# Side-chain replacements in a nanobody designed against a DUF6878 protein

The target was a DUF6878 domain-containing protein from Rhodobacterales.

Target sequence: MTNPQIDYAALAAEWRAERETSLKASREALVAQLRTLGISEVTAEYEGYGDSGNVEDVTVQPVEVKLPEALATEVGDFAWSLAYHHHPGFENNEGGYGTLTWDIAADSITLDHADRFVDCSHSYDEGL

Its binding site comprised strands rich in acidic residues, adjoining loops and part of a helix. The binder was a nanobody (VHH).

Starting sequence: QVQLVESVGGLVQPGDSLRLSCAASGPDFDRYSFAWFRQVPGKEREFVSHISRRGRKNYADSVEGRFTISRDSAKRTVYLQMNTLAPEDTAAYYCAAVRRFPVSLAAEDSYESWGQGTLVTVSS

Predicted structure:
């Protein structure tokens, strides 16, 4: 269904840029809210498998700070979206998982991501 | 719902080690994260440690470096290894579980299931 006058590479680049803009806006809003609560670090664990996925855990430092449930959900959604942006389709087939670690003071994010895959063990026999 | 039963605690001397276990019965052990809390009479329960579904560990500042939380899916058991015990560690220890991630690791109302508690006494 390809229209020869549509530049699909340019369209894909536009969609990627829109996702990046949305992620940046979400990041800015979230870091402001998290700083207001005195949170210094956020950790989100995620996993995808079988074309589905979830953020399993969202935890914060200091451990005594209570994270409102709505904010925890927003952080989880952001973590999923960021992981997907950097690893599109990671939830398909054998899936993948990872940990987002977010230094709130510096507004620095590390994404420690793993993709699962099937490997083959080869053998060959001679002189049978 | 998961049911939690802590091991028998004990009376120990300062500097000793003790390992607590928490047996979790019921389905879906692997869908739970777990925590340990402790309570001194007259005070609220205090967060000690948490372990996520994939084994990520968190500790209260007062126990970090001395206590280790772990989980064993095959045995459906959570452990708290307590090293270098001091009189300040004397408390009733409780394990807790939640299927969803807690809103706060240190908030009691984040957890849906609790053990009966077990007493650890460190001589002064």
């Amino acid at each position: 269904m390809t229209n020869p006058q549509i530049d699909y590479a340019a369209l894909a680049a536009e969609w990627r840029a829109e996702r990046e803009t949305s992620l940046k806006a979400s990041r800015e809003a979230l870091v402001a809210q998290l700083r207001t609560l005195g949170i210094s670090e956020v950790t989100a664990e995620y996993e995808g498998y079988g074309d589905s996925g979830n953020v399993e855990d969202v935890t914060v430092q200091p451990v005594e700070v209570k994270l409102p449930e709505a904010l925890a959900t927003e952080v989880g959604d952001f973590a999923w979206s960021l992981a997907y942006h950097h690893h599109p389709g990671f939830e398909n087939n054998e899936g993948g998982y990872g940990t987002l670690t977010w230094d709130i003071a510096a507004d620095s994010i590390t994404l420690d991501h793993a993709d699962r895959f099937v490997d083959c063990s080869h053998s060959y026999d001679e002189g049978l | 719902q998961v049911q939690l039963v802590e091991s028998v605690g004990g009376l120990v001397q300062p500097g000793d080690s003790l390992r607590l276990s928490c047996a979790a019965s019921g389905p879906d052990f692997d869908r739970y994260s777990f925590a340990w809390f402790r309570q001194v009479p007259g005070k609220e329960r205090e967060f000690v440690s948490h372990i996520s579904r994939r084994g990520r560990k968190n500790y209260a500042d007062s126990v970090e470096g001395r206590f280790t939380i772990s989980r064993d899916s095959a045995k459906r058991t959570v452990y708290l290894q307590m090293n270098t015990l001091a009189p300040e560690d004397t408390a009733a220890y409780y394990c807790a579980a939640v299927r969803r991630f807690p809103v706060s690791l240190a908030a009691e109302d984040s957890y849906e299931s609790w053990g009966q508690g077990t007493l650890v006494t460190v001589s002064s």

Numbering is sequential along each chain. Initially, the binder's CDR2 faced target Glu41, Thr43, Glu45, Glu56 and Gln61, while CDR3 ran from target Glu56 past Lys66 to Glu69. All structures and binding effects described here were computed, not observed. Each step made replacements in the baseline, the best binder so far, and was compared with it.

## 1. Arg56Thr and Ser104Tyr

Predicted affinity fell with Arg56Thr and Ser104Tyr, so the starting design remained the baseline. Binder Arg56 had formed a salt bridge with target Glu41, and binder Ser104 a hydrogen bond to the target Val65 backbone. The variant could not be placed reliably, leaving its contacts unknown.

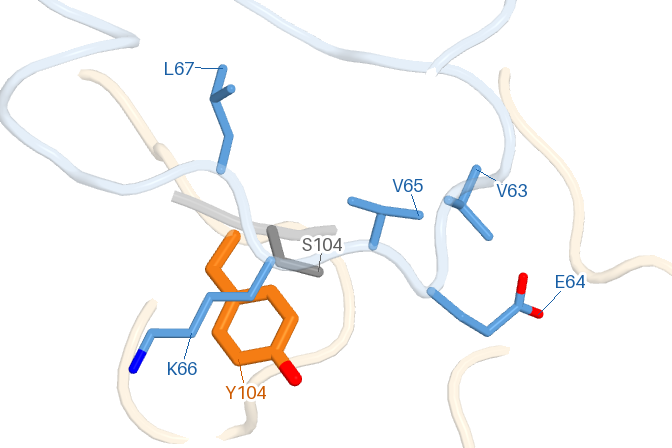
Ser104Tyr is shown near target Val65, Lys66 and Leu67, with the old side chain gray, the new one orange and target residues blue. Throughout, dashed lines are the polar contacts of just the one model drawn; the text follows the consensus of the predictions, so the two can differ.

## 2. Gly55Leu and Pro102Ala

With Gly55Leu and Pro102Ala, predicted affinity rose, and both entered the baseline. Neither position made much contact before or after. Elsewhere, binder Phe101 gained a backbone hydrogen bond with target Val58. Binder Arg54 traded a hydrogen bond to target Gly98 for a salt bridge with Glu47, although it also approached the like-charged target Arg116. Removing proline may have let CDR3 pair with the strand, but neither replacement was tested alone.

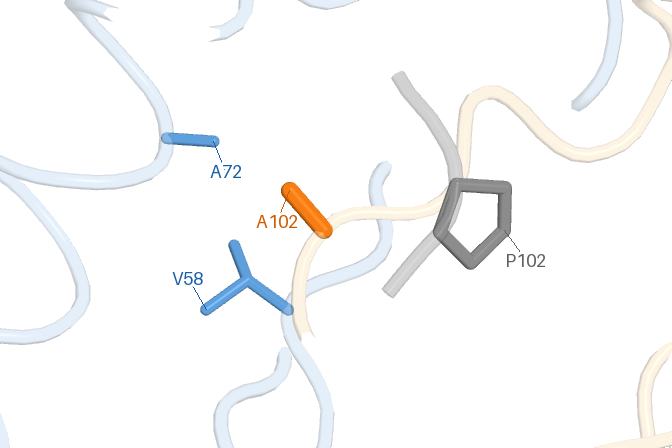
Pro102Ala is shown near target Val58 and Ala72, with the old binder overlaid on the new pose.

## 3. Ala102Ser and Leu105Asp

Ala102Ser and Leu105Asp caused a steep fall in predicted affinity and were dropped. Binder Leu105 had rested against target Thr59 and Val63. No dependable pose emerged, but a carboxylate would plausibly suit this largely nonpolar patch poorly.

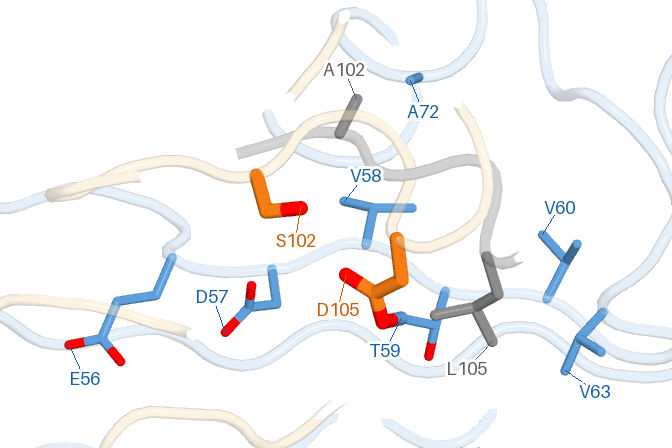
Leu105Asp and Ala102Ser are shown with target Val58, Thr59, Val63 and Ala72.

## 4. Ser104Tyr

Ser104Tyr alone made predicted affinity fall sharply, and the baseline stood. The serine had lain against target Lys66 and hydrogen-bonded to the Leu67 backbone. The variant's placement was uncertain, though a ring may be too large so near the target's main chain.

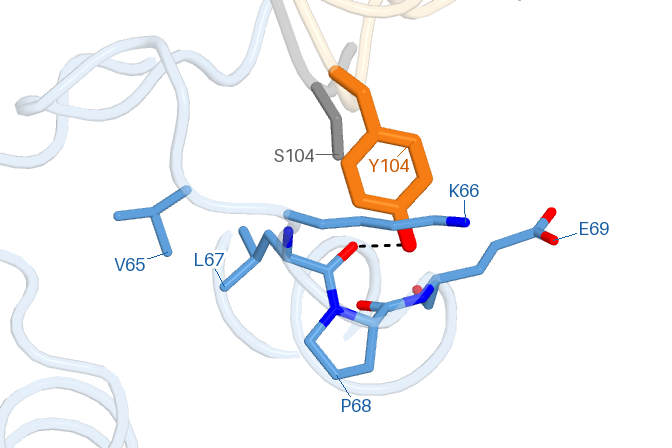
Ser104Tyr is shown beside target Val65 through Glu69.

## 5. Tyr59Trp and Ser104Ala

The pair Tyr59Trp and Ser104Ala was discarded after a large fall in predicted affinity. Binder Tyr59 had only grazed target Val63, and the new complex could not be modelled confidently. Alanine lacks the hydroxyl that probably bonded to target Leu67, but the bulkier tryptophan could also have been responsible.

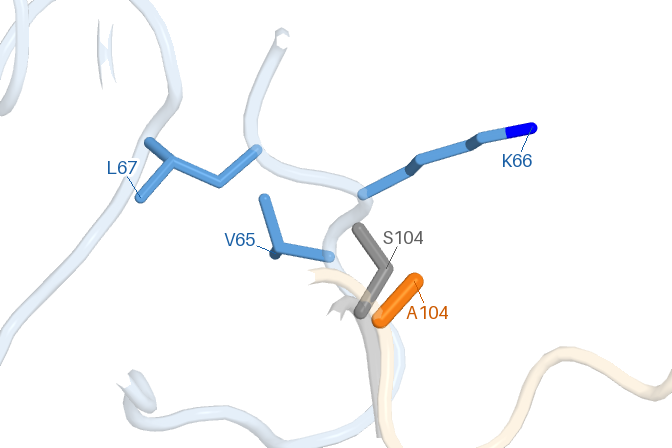
Ser104Ala is shown with target Val65, Lys66 and Leu67.

## 6. Arg56Thr and Phe101Tyr

Combining Arg56Thr with Phe101Tyr made predicted affinity fall far below the baseline, and neither was kept. Binder Arg56 had paired with target Glu45, while binder Phe101 had nestled among target Val55, Glu56, Val58, Ala72 and Thr73. Lost charge or a buried hydroxyl might explain this, but there was no reliable pose to check.

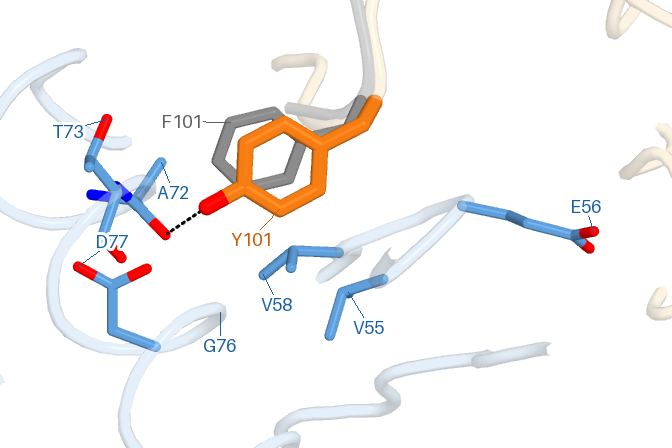
Phe101Tyr is shown among target Val55, Val58, Ala72 and Thr73.

## 7. Arg56Thr

On its own, Arg56Thr produced a fall in predicted affinity and was rejected. Threonine hydrogen-bonded to target Glu45 but lost the salt bridge and the packing against Thr43 and Glu45. Binder Ala107 also left target Lys66. A short, neutral side chain appeared to be a poor substitute for arginine on this acidic surface.

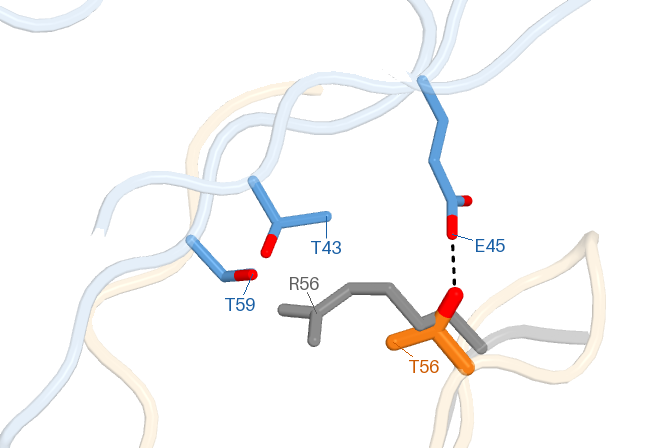
Arg56Thr is shown with target Thr43, Glu45 and Thr59.

## 8. Phe101Tyr and Leu105Met

After Phe101Tyr and Leu105Met, predicted affinity fell, leaving the baseline unchanged. Methionine kept leucine's partners, target Thr59 and Val63, whereas tyrosine lost the contacts with target Ala72 and Thr73 and the backbone bond to Val58. Binder Ala106 also lost its backbone bond with target Val63. Weaker main-chain pairing was a likely cost, attributable to either replacement.

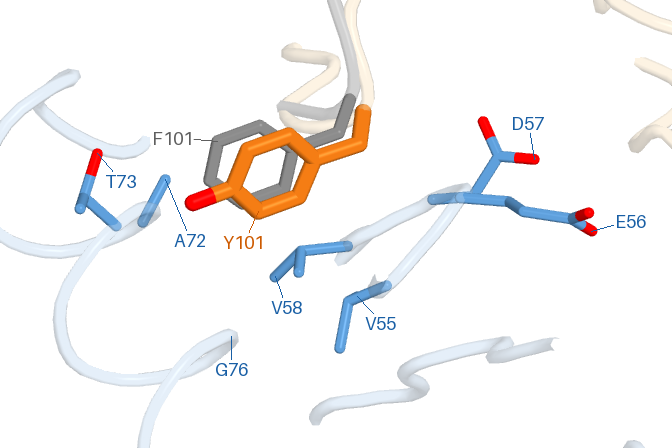
Phe101Tyr is shown near target Val55, Glu56, Val58 and Ala72.

## 9. Val98Tyr and Phe101Val

Val98Tyr and Phe101Val brought a rise in predicted affinity and were carried forward. Binder Val98 had lacked a stable contact, but tyrosine reached target Asp57, packing against it and forming a hydrogen bond. Binder Val101 gave up the helix contacts yet kept the backbone bond with target Val58. Binder Ser33 also bonded to target Asp57, and binder Arg100 formed a salt bridge with target Glu69. The benefit could not be divided between the replacements.

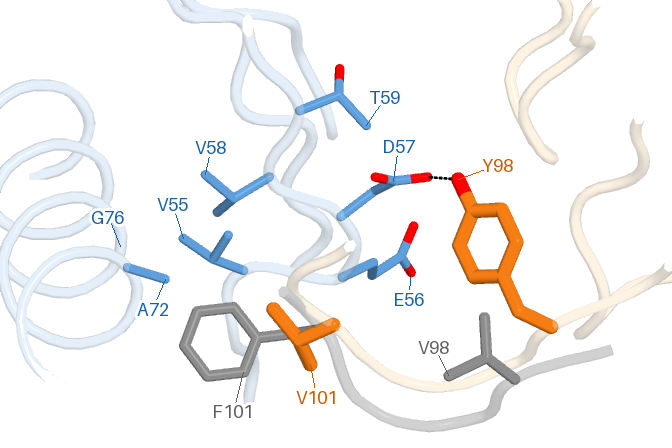
Phe101Val and Val98Tyr are shown with target Val55, Glu56, Asp57 and Val58.

## 10. Arg56Tyr and Asn58His

With Arg56Tyr and Asn58His, predicted affinity fell steeply, and both were dropped. Tyrosine hydrogen-bonded to target Glu41 but lost arginine's links to target Glu45 and Thr59. Histidine lay against target Gln61 and Val63 without asparagine's hydrogen bond to Gln61. The bridge from binder Arg100 to target Glu69 also disappeared, suggesting that the new contacts could not offset the lost charge pairing.

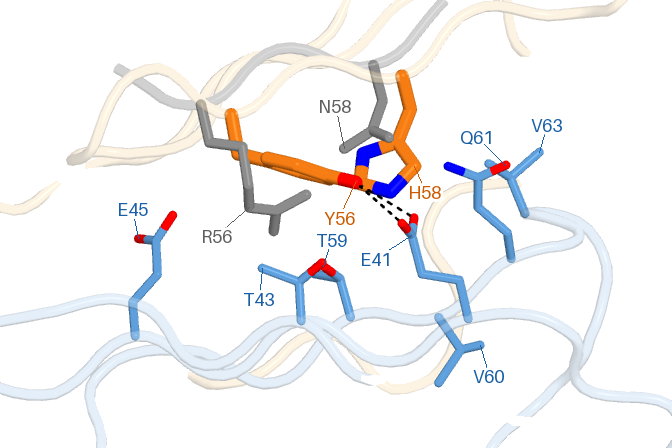
Arg56Tyr and Asn58His are shown with target Glu41, Thr43, Glu45 and Gln61.

## 11. Ala106Leu

Ala106Leu led to a large fall in predicted affinity and was not retained. Leucine still touched target Val63 and Glu64, but alanine's backbone bond with Val63 was gone. Binder Val101 also lost its packing on target Val55, Glu56 and Asp57. The extra bulk may have shifted CDR3.

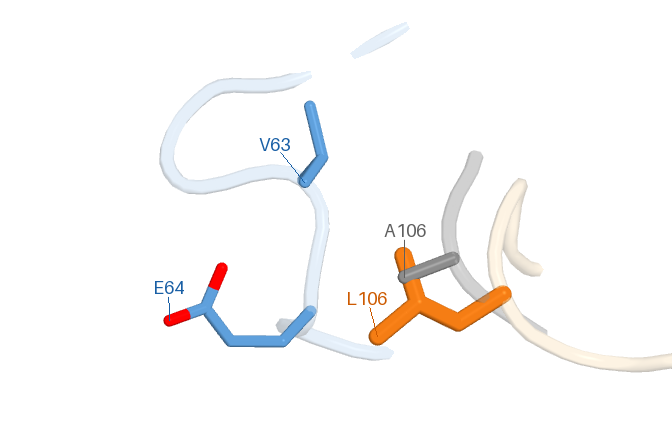
Ala106Leu is shown beside target Val63 and Glu64.

## 12. Ser33Asn and Val101Thr

Following Ser33Asn and Val101Thr, predicted affinity fell sharply, so the baseline held. Asparagine lost serine's hydrogen bond to target Asp57. Threonine contacted target Asp57 and Val58, but binder positions 101 and 103 both lost their backbone bonds with Val58. Although threonine resembles valine in shape, its polarity may have been unfavorable here; its effect was not isolated.

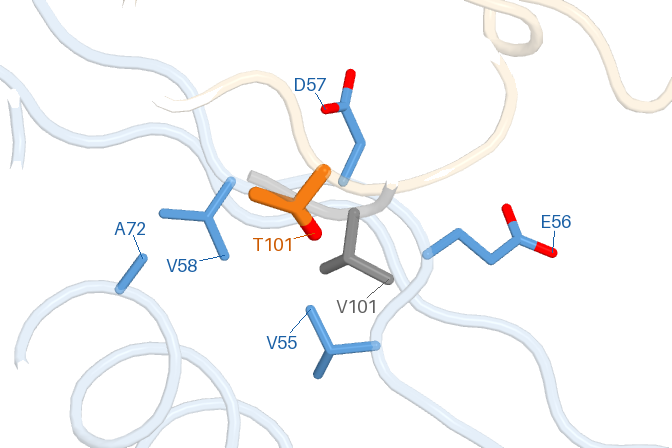
Val101Thr is shown with target Val55 through Val58 and Ala72.

## 13. Arg56Thr and Val103Tyr

Arg56Thr and Val103Tyr were set aside because predicted affinity fell. Threonine again reduced the salt bridge with target Glu45 to a hydrogen bond. Tyrosine reached target Glu69 and Ala72, and its backbone bonded with target Leu67 instead of Val58. Since Arg56Thr had been unfavorable alone, the tyrosine's own effect remained unclear.

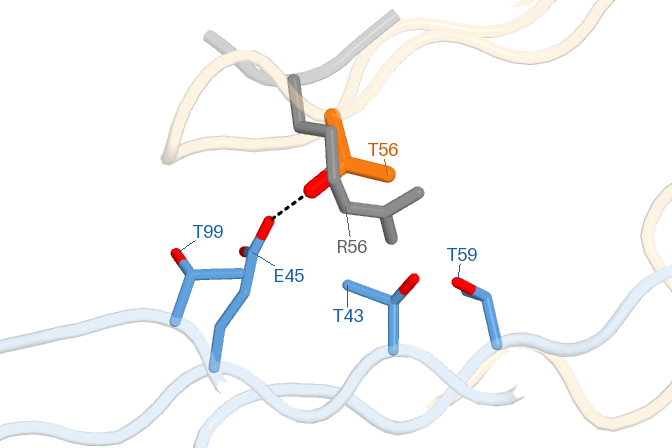
Arg56Thr is shown near target Thr43, Glu45, Thr59 and Thr99.

## 14. Asn58Ser and Val101Leu

When Asn58Ser and Val101Leu were introduced, predicted affinity fell, and neither was kept. The shorter serine lost the hydrogen bond to target Gln61. Leucine packed along target Val55 through Val58, but both backbone bonds to Val58 vanished, as did the salt bridge from binder Asp109 to target Lys66. Side-chain packing apparently did not compensate.

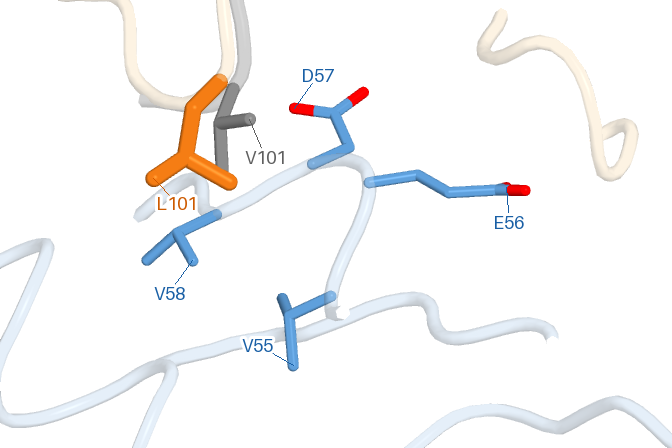
Val101Leu is shown alongside target Val55 through Val58.

## 15. Ser33Gly

Ser33Gly made predicted affinity rise and joined the baseline. This CDR1 position lost its hydrogen bond to target Asp57 and made no lasting contact. Binder Ala102 and Val103 gained packing against target Glu69 and Thr59, respectively, while some other CDR3 contacts lapsed. Glycine may have given the loop room to settle, but the contacts did not clearly explain the gain.

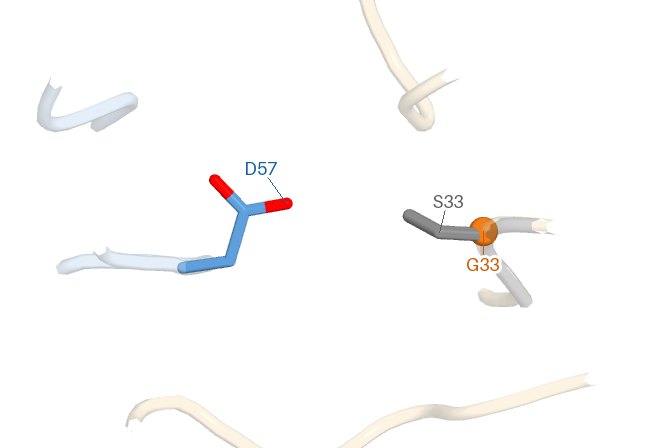
Ser33Gly is shown with target Asp57.

## 16. Ser104Tyr

Applied to this baseline, Ser104Tyr gave a steep fall in predicted affinity and was rejected. Tyrosine lay against target Lys66 but lacked serine's hydrogen bond to the Leu67 backbone. This supported the inference that the position suited a small hydrogen-bonding side chain.

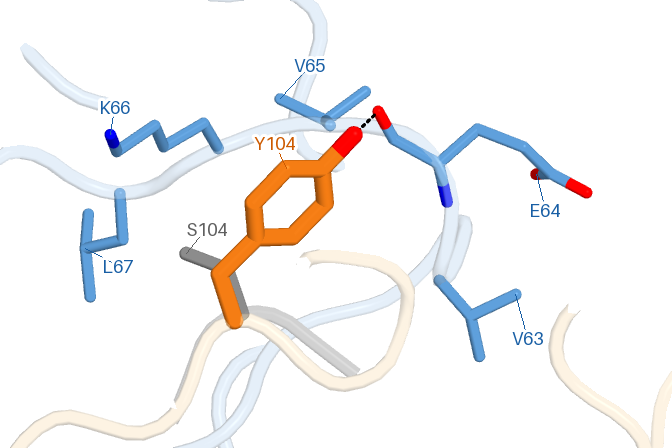
Ser104Tyr is shown beside target Val63 through Leu67.

## 17. Arg99Pro and Ala106Tyr

With Arg99Pro and Ala106Tyr, predicted affinity fell a long way, and the baseline was retained. Binder Arg99 had only brushed target Glu56, whereas binder Ala106 had shared a backbone bond with target Val63. No trustworthy pose resulted. Crowding at binder position 106 would agree with step 11, though proline could also have distorted CDR3.

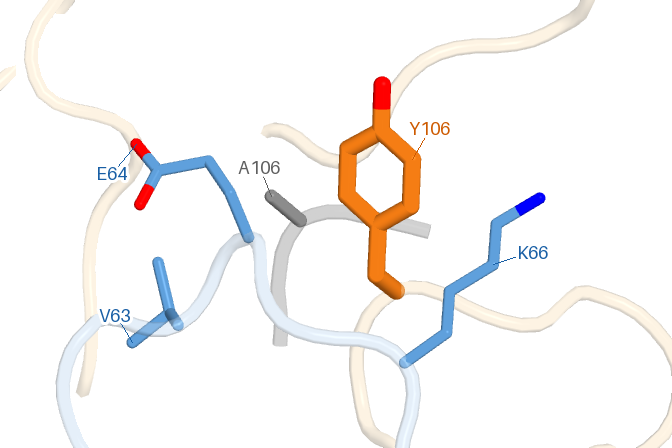
Ala106Tyr is shown with target Val63, Glu64 and Lys66.

## 18. Arg56Thr

Repeating Arg56Thr caused predicted affinity to fall, so arginine stayed. It had bridged both target Glu45 and Asp57 and hydrogen-bonded to Thr59. Threonine managed only packing against target Thr43 and a hydrogen bond to Glu45, again suggesting that reach and positive charge mattered.

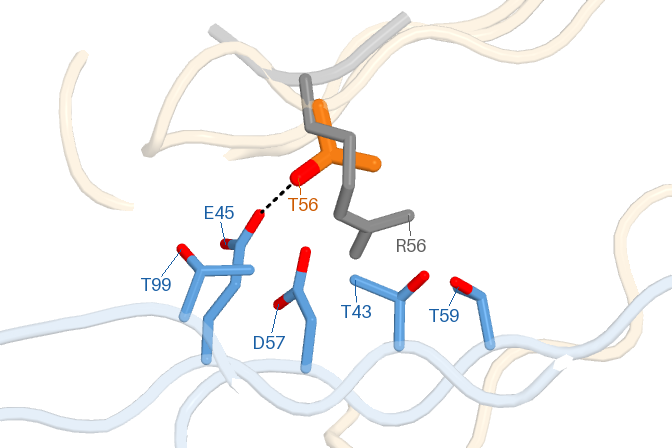
Arg56Thr is shown with target Thr43, Glu45, Asp57 and Thr59.

## The final design

The best design came from step 15 and carried Ser33Gly, Gly55Leu, Val98Tyr, Phe101Val and Pro102Ala. Its predicted affinity was far above that of the starting design, and its interface was modelled with moderate confidence.

Final sequence: QVQLVESVGGLVQPGDSLRLSCAASGPDFDRYGFAWFRQVPGKEREFVSHISRRLRKNYADSVEGRFTISRDSAKRTVYLQMNTLAPEDTAAYYCAAYRRVAVSLAAEDSYESWGQGTLVTVSS

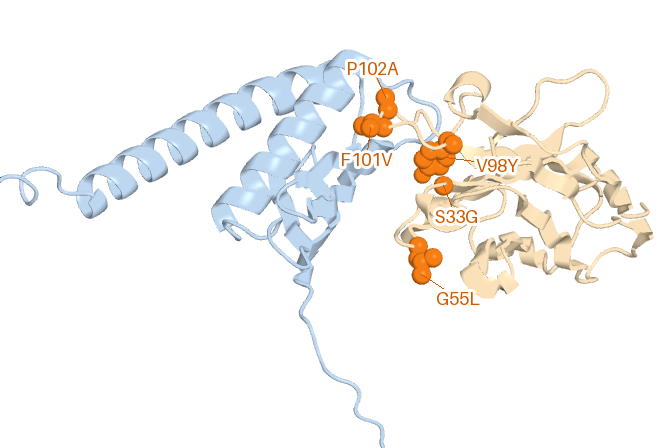
The whole final complex is shown with the target pale blue, the binder pale orange and side chains that differ from the start as orange spheres.

## What the target wants from a binder

The predictions favored positive charge in CDR2 against the acidic strands. Binder Arg56, paired with target Glu45 and Asp57, had the most direct support. Binder Arg54, which was never varied, engaged target Glu47 and Glu56, and binder Asn58 hydrogen-bonded to target Gln61.

They also favored a CDR3 lying close to the target's main chain, with binder Val101 and Val103 bonded to target Val58, binder Ser104 to target Leu67, and binder Ala106 to target Val63. Around these compact residues, binder Tyr98 reached target Asp57, binder Arg100 paired with target Glu69, and the nonpolar binder Leu105 covered target Thr59 and Val63. Glycine was preferred to serine at binder position 33, while the other retained replacements were supported only as pairs.

The clearest things to avoid, by prediction, were removing the charge at binder position 56 and adding bulk at 104 or 106. Designs with aspartate at 105, or with tyrosine, threonine or leucine at 101, also fared worse, although each carried a second replacement.